# Reshaping a minibinder against an antitoxin domain

Our target was the antitoxin Xre/MbcA/ParS-like toxin-binding domain-containing protein from the Bacteroidota/Chlorobiota group.

Target sequence: MIRATASDSLILRDVPGHINDSEILSFLYTKDVNWQHVNAIKTLTDFNDDIISDWLNVTVKTFREYKKPQTTFKENVKEQVLLLLSLIKHGITVFGSVDEFEQWLNQKNFYFDNKSPNSFLNTITGIRFVDDRLTAMEYGDNV

Starting minibinder: MTPEEERNLRESRRLLATSLIVLDALHRQPTEESRELIESLGAFVELFRIALRNADQVSAEEMAALRRRARRFLRAGFRQRARDRRARK

Folding the sequences together gives this model.
Amino acid sequence: MIRATASDSLILRDVPGHINDSEILSFLYTKDVNWQHVNAIKTLTDFNDDIISDWLNVTVKTFREYKKPQTTFKENVKEQVLLLLSLIKHGITVFGSVDEFEQWLNQKNFYFDNKSPNSFLNTITGIRFVDDRLTAMEYGDNV
Amino acid sequence: MTPEEERNLRESRRLLATSLIVLDALHRQPTEESRELIESLGAFVELFRIALRNADQVSAEEMAALRRRARRFLRAGFRQRARDRRARK
């Protein structure tokens, strides 16, 4: 029997959507970023280990090792996970639907040089670029 | 557990997580209009959390009803967020 849990809900409360630079620095200095944050991403989305590991610039094998309790994330991985989770929260609030946000992430888009927004999520700059686009859409920009 | 039961359980967890995201967003910038919604959604989230924790003791029909109710709350919450954003000029 798979144990159903709402423990991810505490993680989701702590990570702000559309996280800004001061919040990122404060979070990384005062709190841990670990597999529970990755689990929150996996709960919210249908993205598999191959996709997420590609975003984090690690092999699937290395990604699966992060599940082990003794494994500490490298600092760049912590930042990427934090930004990805914050992006997902932001996108869900903008679209009003997880499914619509995921569709948008996977569709080719003129603003992203006719690539899908998800192809930009393997860098900090790319994640911030996608997040900036979400902000523009939130205030009524049609593109 | 059957594949259908697994999909339904995953959907329930996703709806709970999404409800928490909306509740948090409303809590950060409450308005007079959103006060009642925040209270009712908060109470529902706790009910849904308890039901999901005890999913093996909740019928499939009861869990489906909770998922439908969660979807209604999400629509209301996102609509309120959109109204609140427009009012912040």

Every structure here, and every verdict on whether binding rose, fell or held, was computed rather than measured.

## Step 1: R14K

We began with R14K, in the binder's first helix, and the variant was predicted to bind more tightly. The arginine had formed salt bridges with target D46, D99 and E102 and hydrogen-bonded to the L44 backbone. Lysine kept the D99 bridge and lay against L44 as well as V98, so a slimmer cation perhaps suited this partly acidic, partly greasy patch. It became the running best.

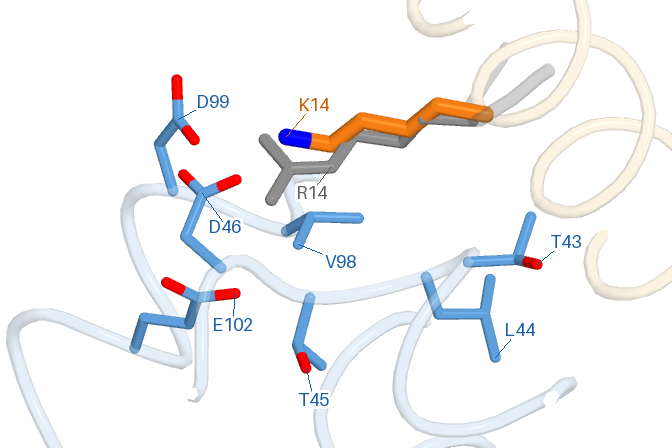
R14K near target L44, D46, V98 and D99, with the old side chain gray, the new one orange and target residues blue. Here and below, any dashes link polar atoms that lie close in one sampled model; the text counts only contacts that most of the models share.

## Step 2: K89Q

At the binder's last residue, K89Q was predicted to be neutral. The lysine had only grazed target Y139 and G140, and glutamine found no lasting partner, so there was apparently little to lose. The running best stood.

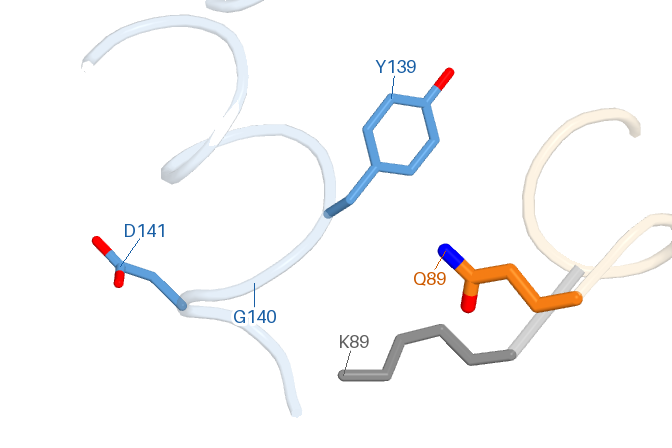
Binder K89Q beside target Y139, G140 and D141.

## Step 3: R13I, L16M and L52F

Together, R13I, L16M and L52F were inferior by the score. On helix 1, I13 met target M1 and M16 settled against target T5, while position 52, on helix 2, loosened its hold on T5. We could not assign the loss to any one substitution, and none was kept.

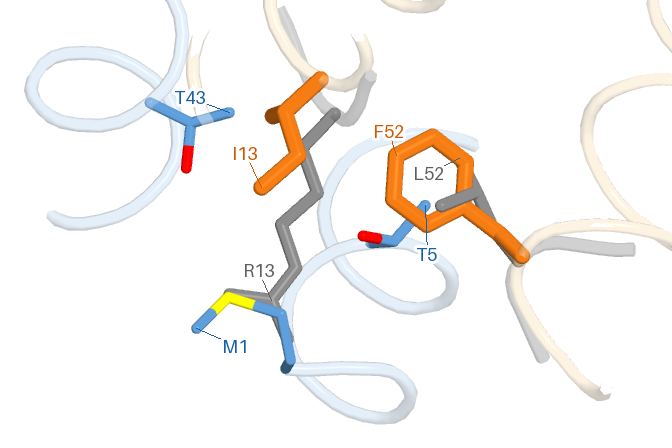
R13I and L52F with target M1, T5 and T43.

## Step 4: L20N and F78Y

With L20N and F78Y, the binder was far less likely to bind, by the model, and could not be placed reliably. Binder L20 had rested on target S9, and F78, on helix 3, against target I92 and G96. Both substitutions added polarity to packed surfaces, so either might have been responsible. We dropped the pair.

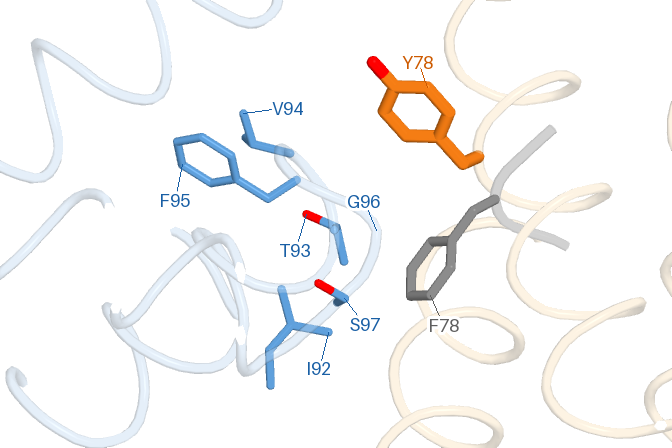
F78Y and the target stretch from I92 to S97.

## Step 5: A25L and R85N

Next came A25L with R85N, which left predicted binding about the same. The leucine leaned on target T93, whereas asparagine gave up the arginine's hydrogen bond to the target E138 backbone. A gain may have offset a loss, or neither mattered much. The running best stayed.

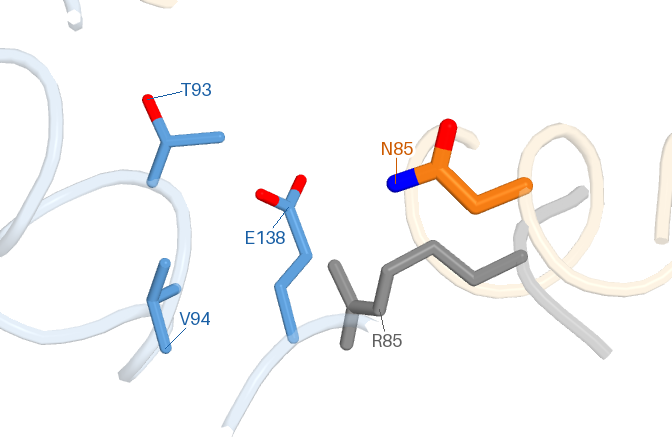
R85N near target T93, V94 and E138.

## Step 6: L52Y

On its own, L52Y was predicted to destabilize the complex. Leucine had sat against target T5, but tyrosine made no consistent contact. Recall that phenylalanine here had also belonged to a losing variant: an aromatic ring may have fitted poorly. Leucine remained.

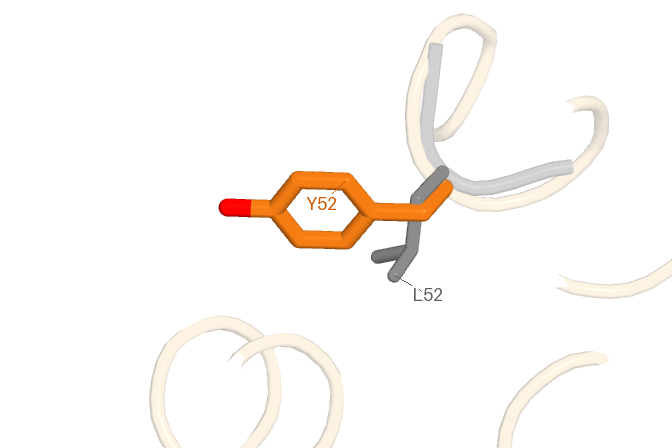
L52Y, with the old binder laid onto the new pose and no target residue near enough to draw.

## Step 7: R13S and T18Y

The variant carrying R13S and T18Y was predicted to bind more weakly. Its new contacts looked attractive, since S13 hydrogen-bonded to target T5 and Y18 reached target L44 and V98. But binder K14 lost both its V98 contact and its D99 salt bridge, suggesting that the ring crowded a useful neighbor. Neither substitution went forward.

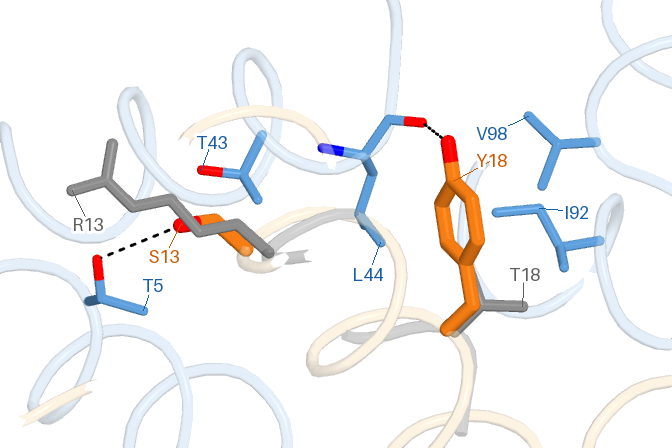
T18Y and R13S among target T5, T43, L44, I92 and V98.

## Step 8: D24A

A single substitution, D24A, was predicted to be strongly deleterious. The binder's aspartate had formed a salt bridge with target K89, and with alanine no dependable binding arrangement emerged. That charge pair was probably an anchor, and D24 stayed.

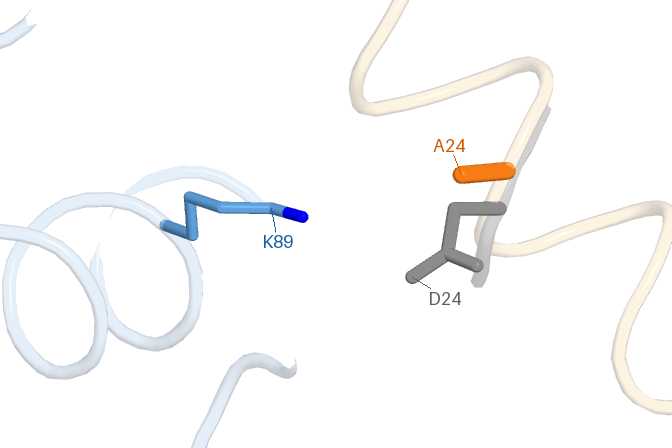
D24A opposite target K89.

## Step 9: L20I and K89Q

Combining L20I with K89Q gave a design superior by the score. Where leucine had met only target S9, isoleucine also reached target L12 and R13, and binder T18 picked up target V98. Since K89Q alone had been neutral, the wider packing at position 20 was the likelier cause. Both entered the running best.

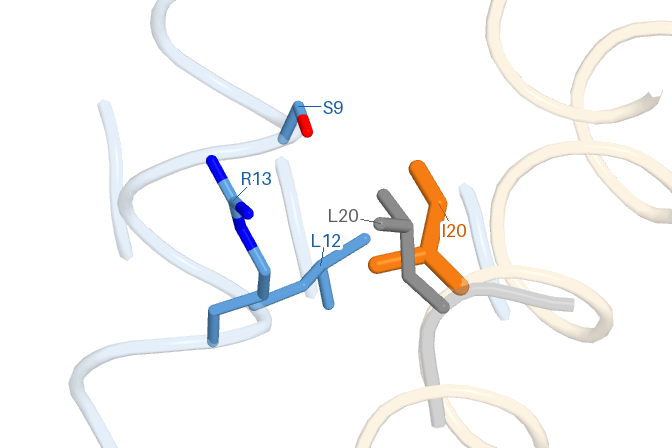
L20I with target S9, L12 and R13.

## Step 10: R13P, K14E and I20V

The trio R13P, K14E and I20V was predicted to bind far more weakly, and its placement was uncertain. There were several suspects. Proline could have disrupted helix 1, glutamate put a negative charge where lysine had paired with target D46 and D99, and valine shortened a packed side chain. All were discarded.

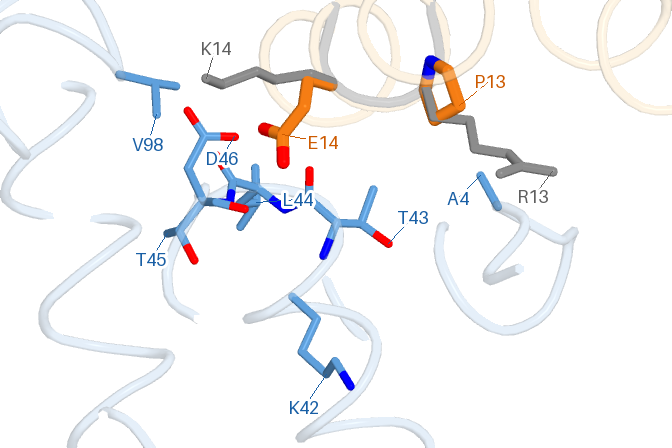
K14E and R13P, with the variant laid onto the earlier pose, near target T43, L44, D46 and V98.

## Step 11: R28M and Q89F

R28M paired with Q89F was predicted to be deleterious. Phenylalanine did lie against target Y139, but methionine lost the hydrogen bond from binder R28 to the target R13 backbone, and binder K14 slipped off target L44. Those losses may have outweighed any relief from removing a positive charge near target K89. We kept the running best.

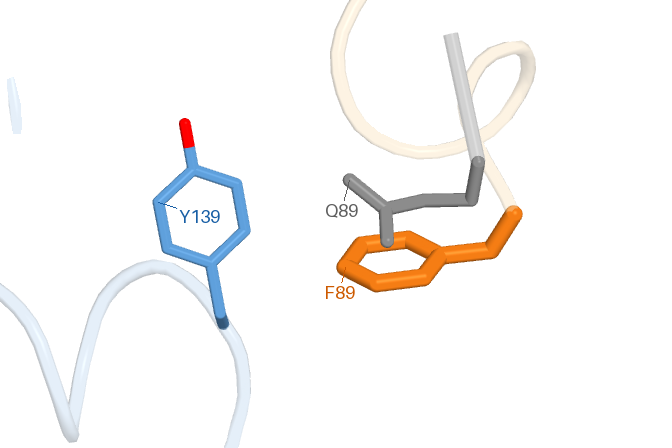
Q89F next to target Y139.

## Step 12: R13V and I21K

By the model, R13V with I21K made binding much less likely, leaving no trustworthy complex. Binder I21 had nestled among target L12, L44, K89 and I92. Lysine would have brought a charge into that largely nonpolar site, beside another lysine, though the valine could also have contributed. Both were set aside.

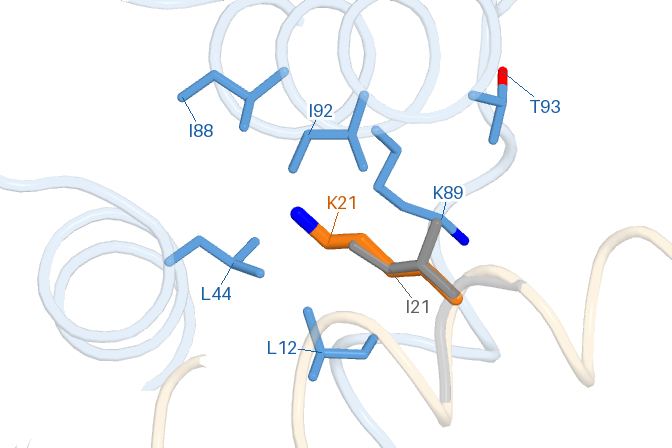
I21K, with the variant laid onto the earlier pose, amid target L12, L44, K89 and I92.

## Step 13: Q89R

Back at the binder's tail, Q89R was level with the running best by the score. Glutamine had skimmed target Y139, while arginine hydrogen-bonded to the target E138 backbone. A bond from a presumably mobile chain end seemed worth little, and glutamine remained.

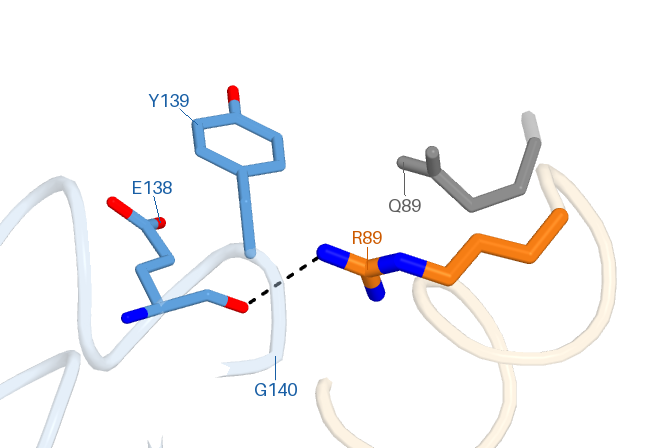
Q89R beside target E138, Y139 and G140.

## Step 14: H27E

H27E, late in helix 1, was predicted to stabilize the complex. Histidine had had no regular partner, whereas glutamate formed a salt bridge with target R13. This substitution came alone, and matching that positive charge was the natural explanation. E27 joined the running best.

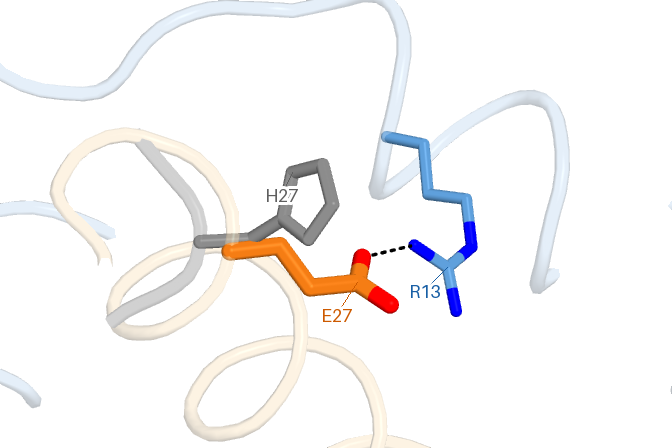
H27E and target R13.

## Step 15: Q89M

For Q89M, the prediction was essentially unchanged. Glutamine's faint contacts with target E138 and Y139 disappeared, and even the loss of the bridge between binder R10 and target D46 brought no evident cost. Methionine was not adopted.

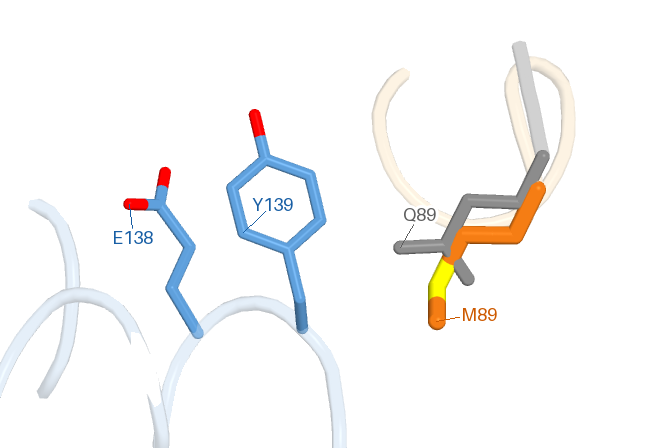
Q89M near target E138 and Y139.

## Step 16: R13L and R53D

After R13L and R53D, the binder was more likely to bind, by the model. Binder R53, on helix 2, had sat close to target R3, positive against positive. Aspartate removed that repulsion and hydrogen-bonded to target T5, while L13 made only glancing contacts. The chemistry pointed toward R53D, but no variant isolated it. Both were carried forward.

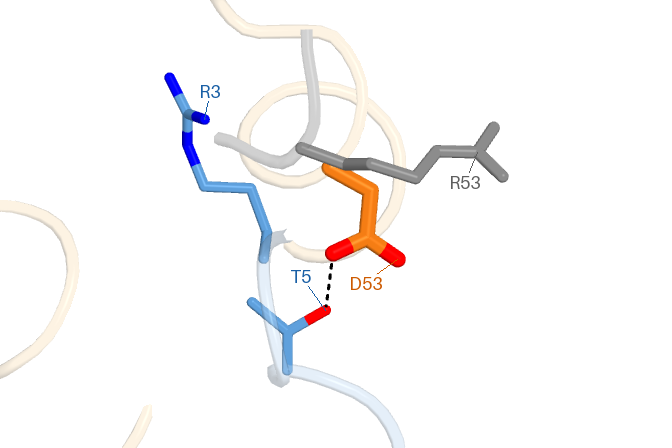
R53D with target R3 and T5.

## Step 17: A55M and R81P

Weaker binding was predicted for A55M with R81P. The methionine, in a loop, lost alanine's light touch on target R3. Proline gave up the arginine's salt bridge to target E138 and its contact with T93, and may also have strained helix 3. That made it the more plausible culprit, though we saw only the combined effect. Neither was kept.

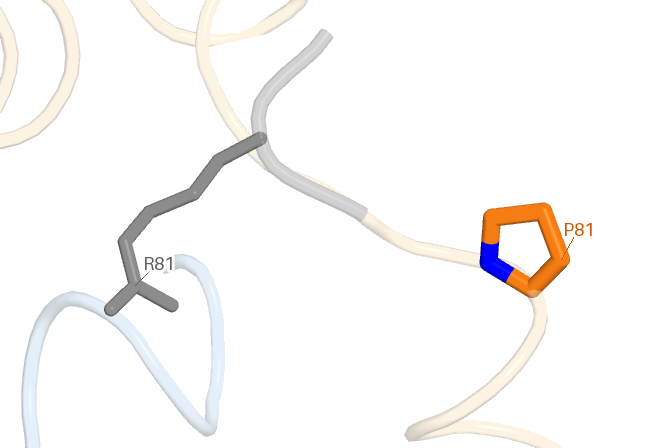
R81P, with the old binder laid onto the new pose and no target residue within drawing range.

## Step 18: I20L, I21N and L52S

With I20L, I21N and L52S, the design was predicted to bind more tightly. L20 lay against target S9, L10 and R13, and S52 just brushed target A6. N21 traded isoleucine's contacts with target L44 and I92 for a hydrogen bond to the target K89 backbone, suggesting that this site accepted uncharged polarity. Contacts also shifted elsewhere, so the credit belonged to the set, which became the running best.

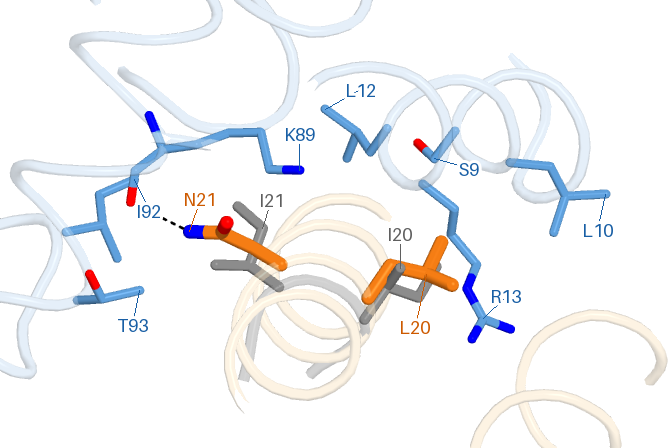
I21N and I20L with target S9, L10, R13, K89 and I92.

## The overall best design

The step 18 design was the best overall, and far superior to the start by the score. It carried R13L, R14K, I21N, H27E, L52S, R53D and K89Q, and its interface was modelled with confidence.

Final sequence: MTPEEERNLRESLKLLATSLNVLDALERQPTEESRELIESLGAFVELFRIASDNADQVSAEEMAALRRRARRFLRAGFRQRARDRRARQ

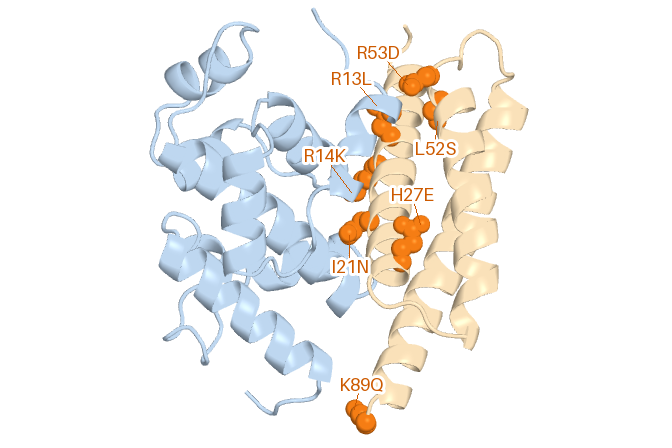
The whole final complex, with the target pale blue, the binder pale orange and side chains that differ from the start as orange spheres.

## What the predictions favored

So what did this target want? Along binder helix 1, the predictions favored complementary charges: lysine at 14 facing the acidic patch around target D46, aspartate at 24 for target K89, and glutamate at 27 for target R13. Each was supported by a single substitution. Binder arginines 10 and 28 added hydrogen bonds to the target backbone.

The remaining preferences rested mostly on combined substitutions and were less certain. Favored designs had leucine or isoleucine at 20 for packing near target S9, and isoleucine or asparagine at 21. Facing the target's N-terminal segment, the best had leucine at 13, serine at 52 and aspartate at 53. On helix 3, F78 covered target I92 and G96, and R81 paired with target E138. Binder position 89 made little difference when varied alone.

Finally, the predictions argued against removing D24 or putting tyrosine at 52. More tentatively, they disfavored an acid at 14, a bulky ring at 18, a positive charge at 21, added polarity at 20 or 78, and proline within the interface helices.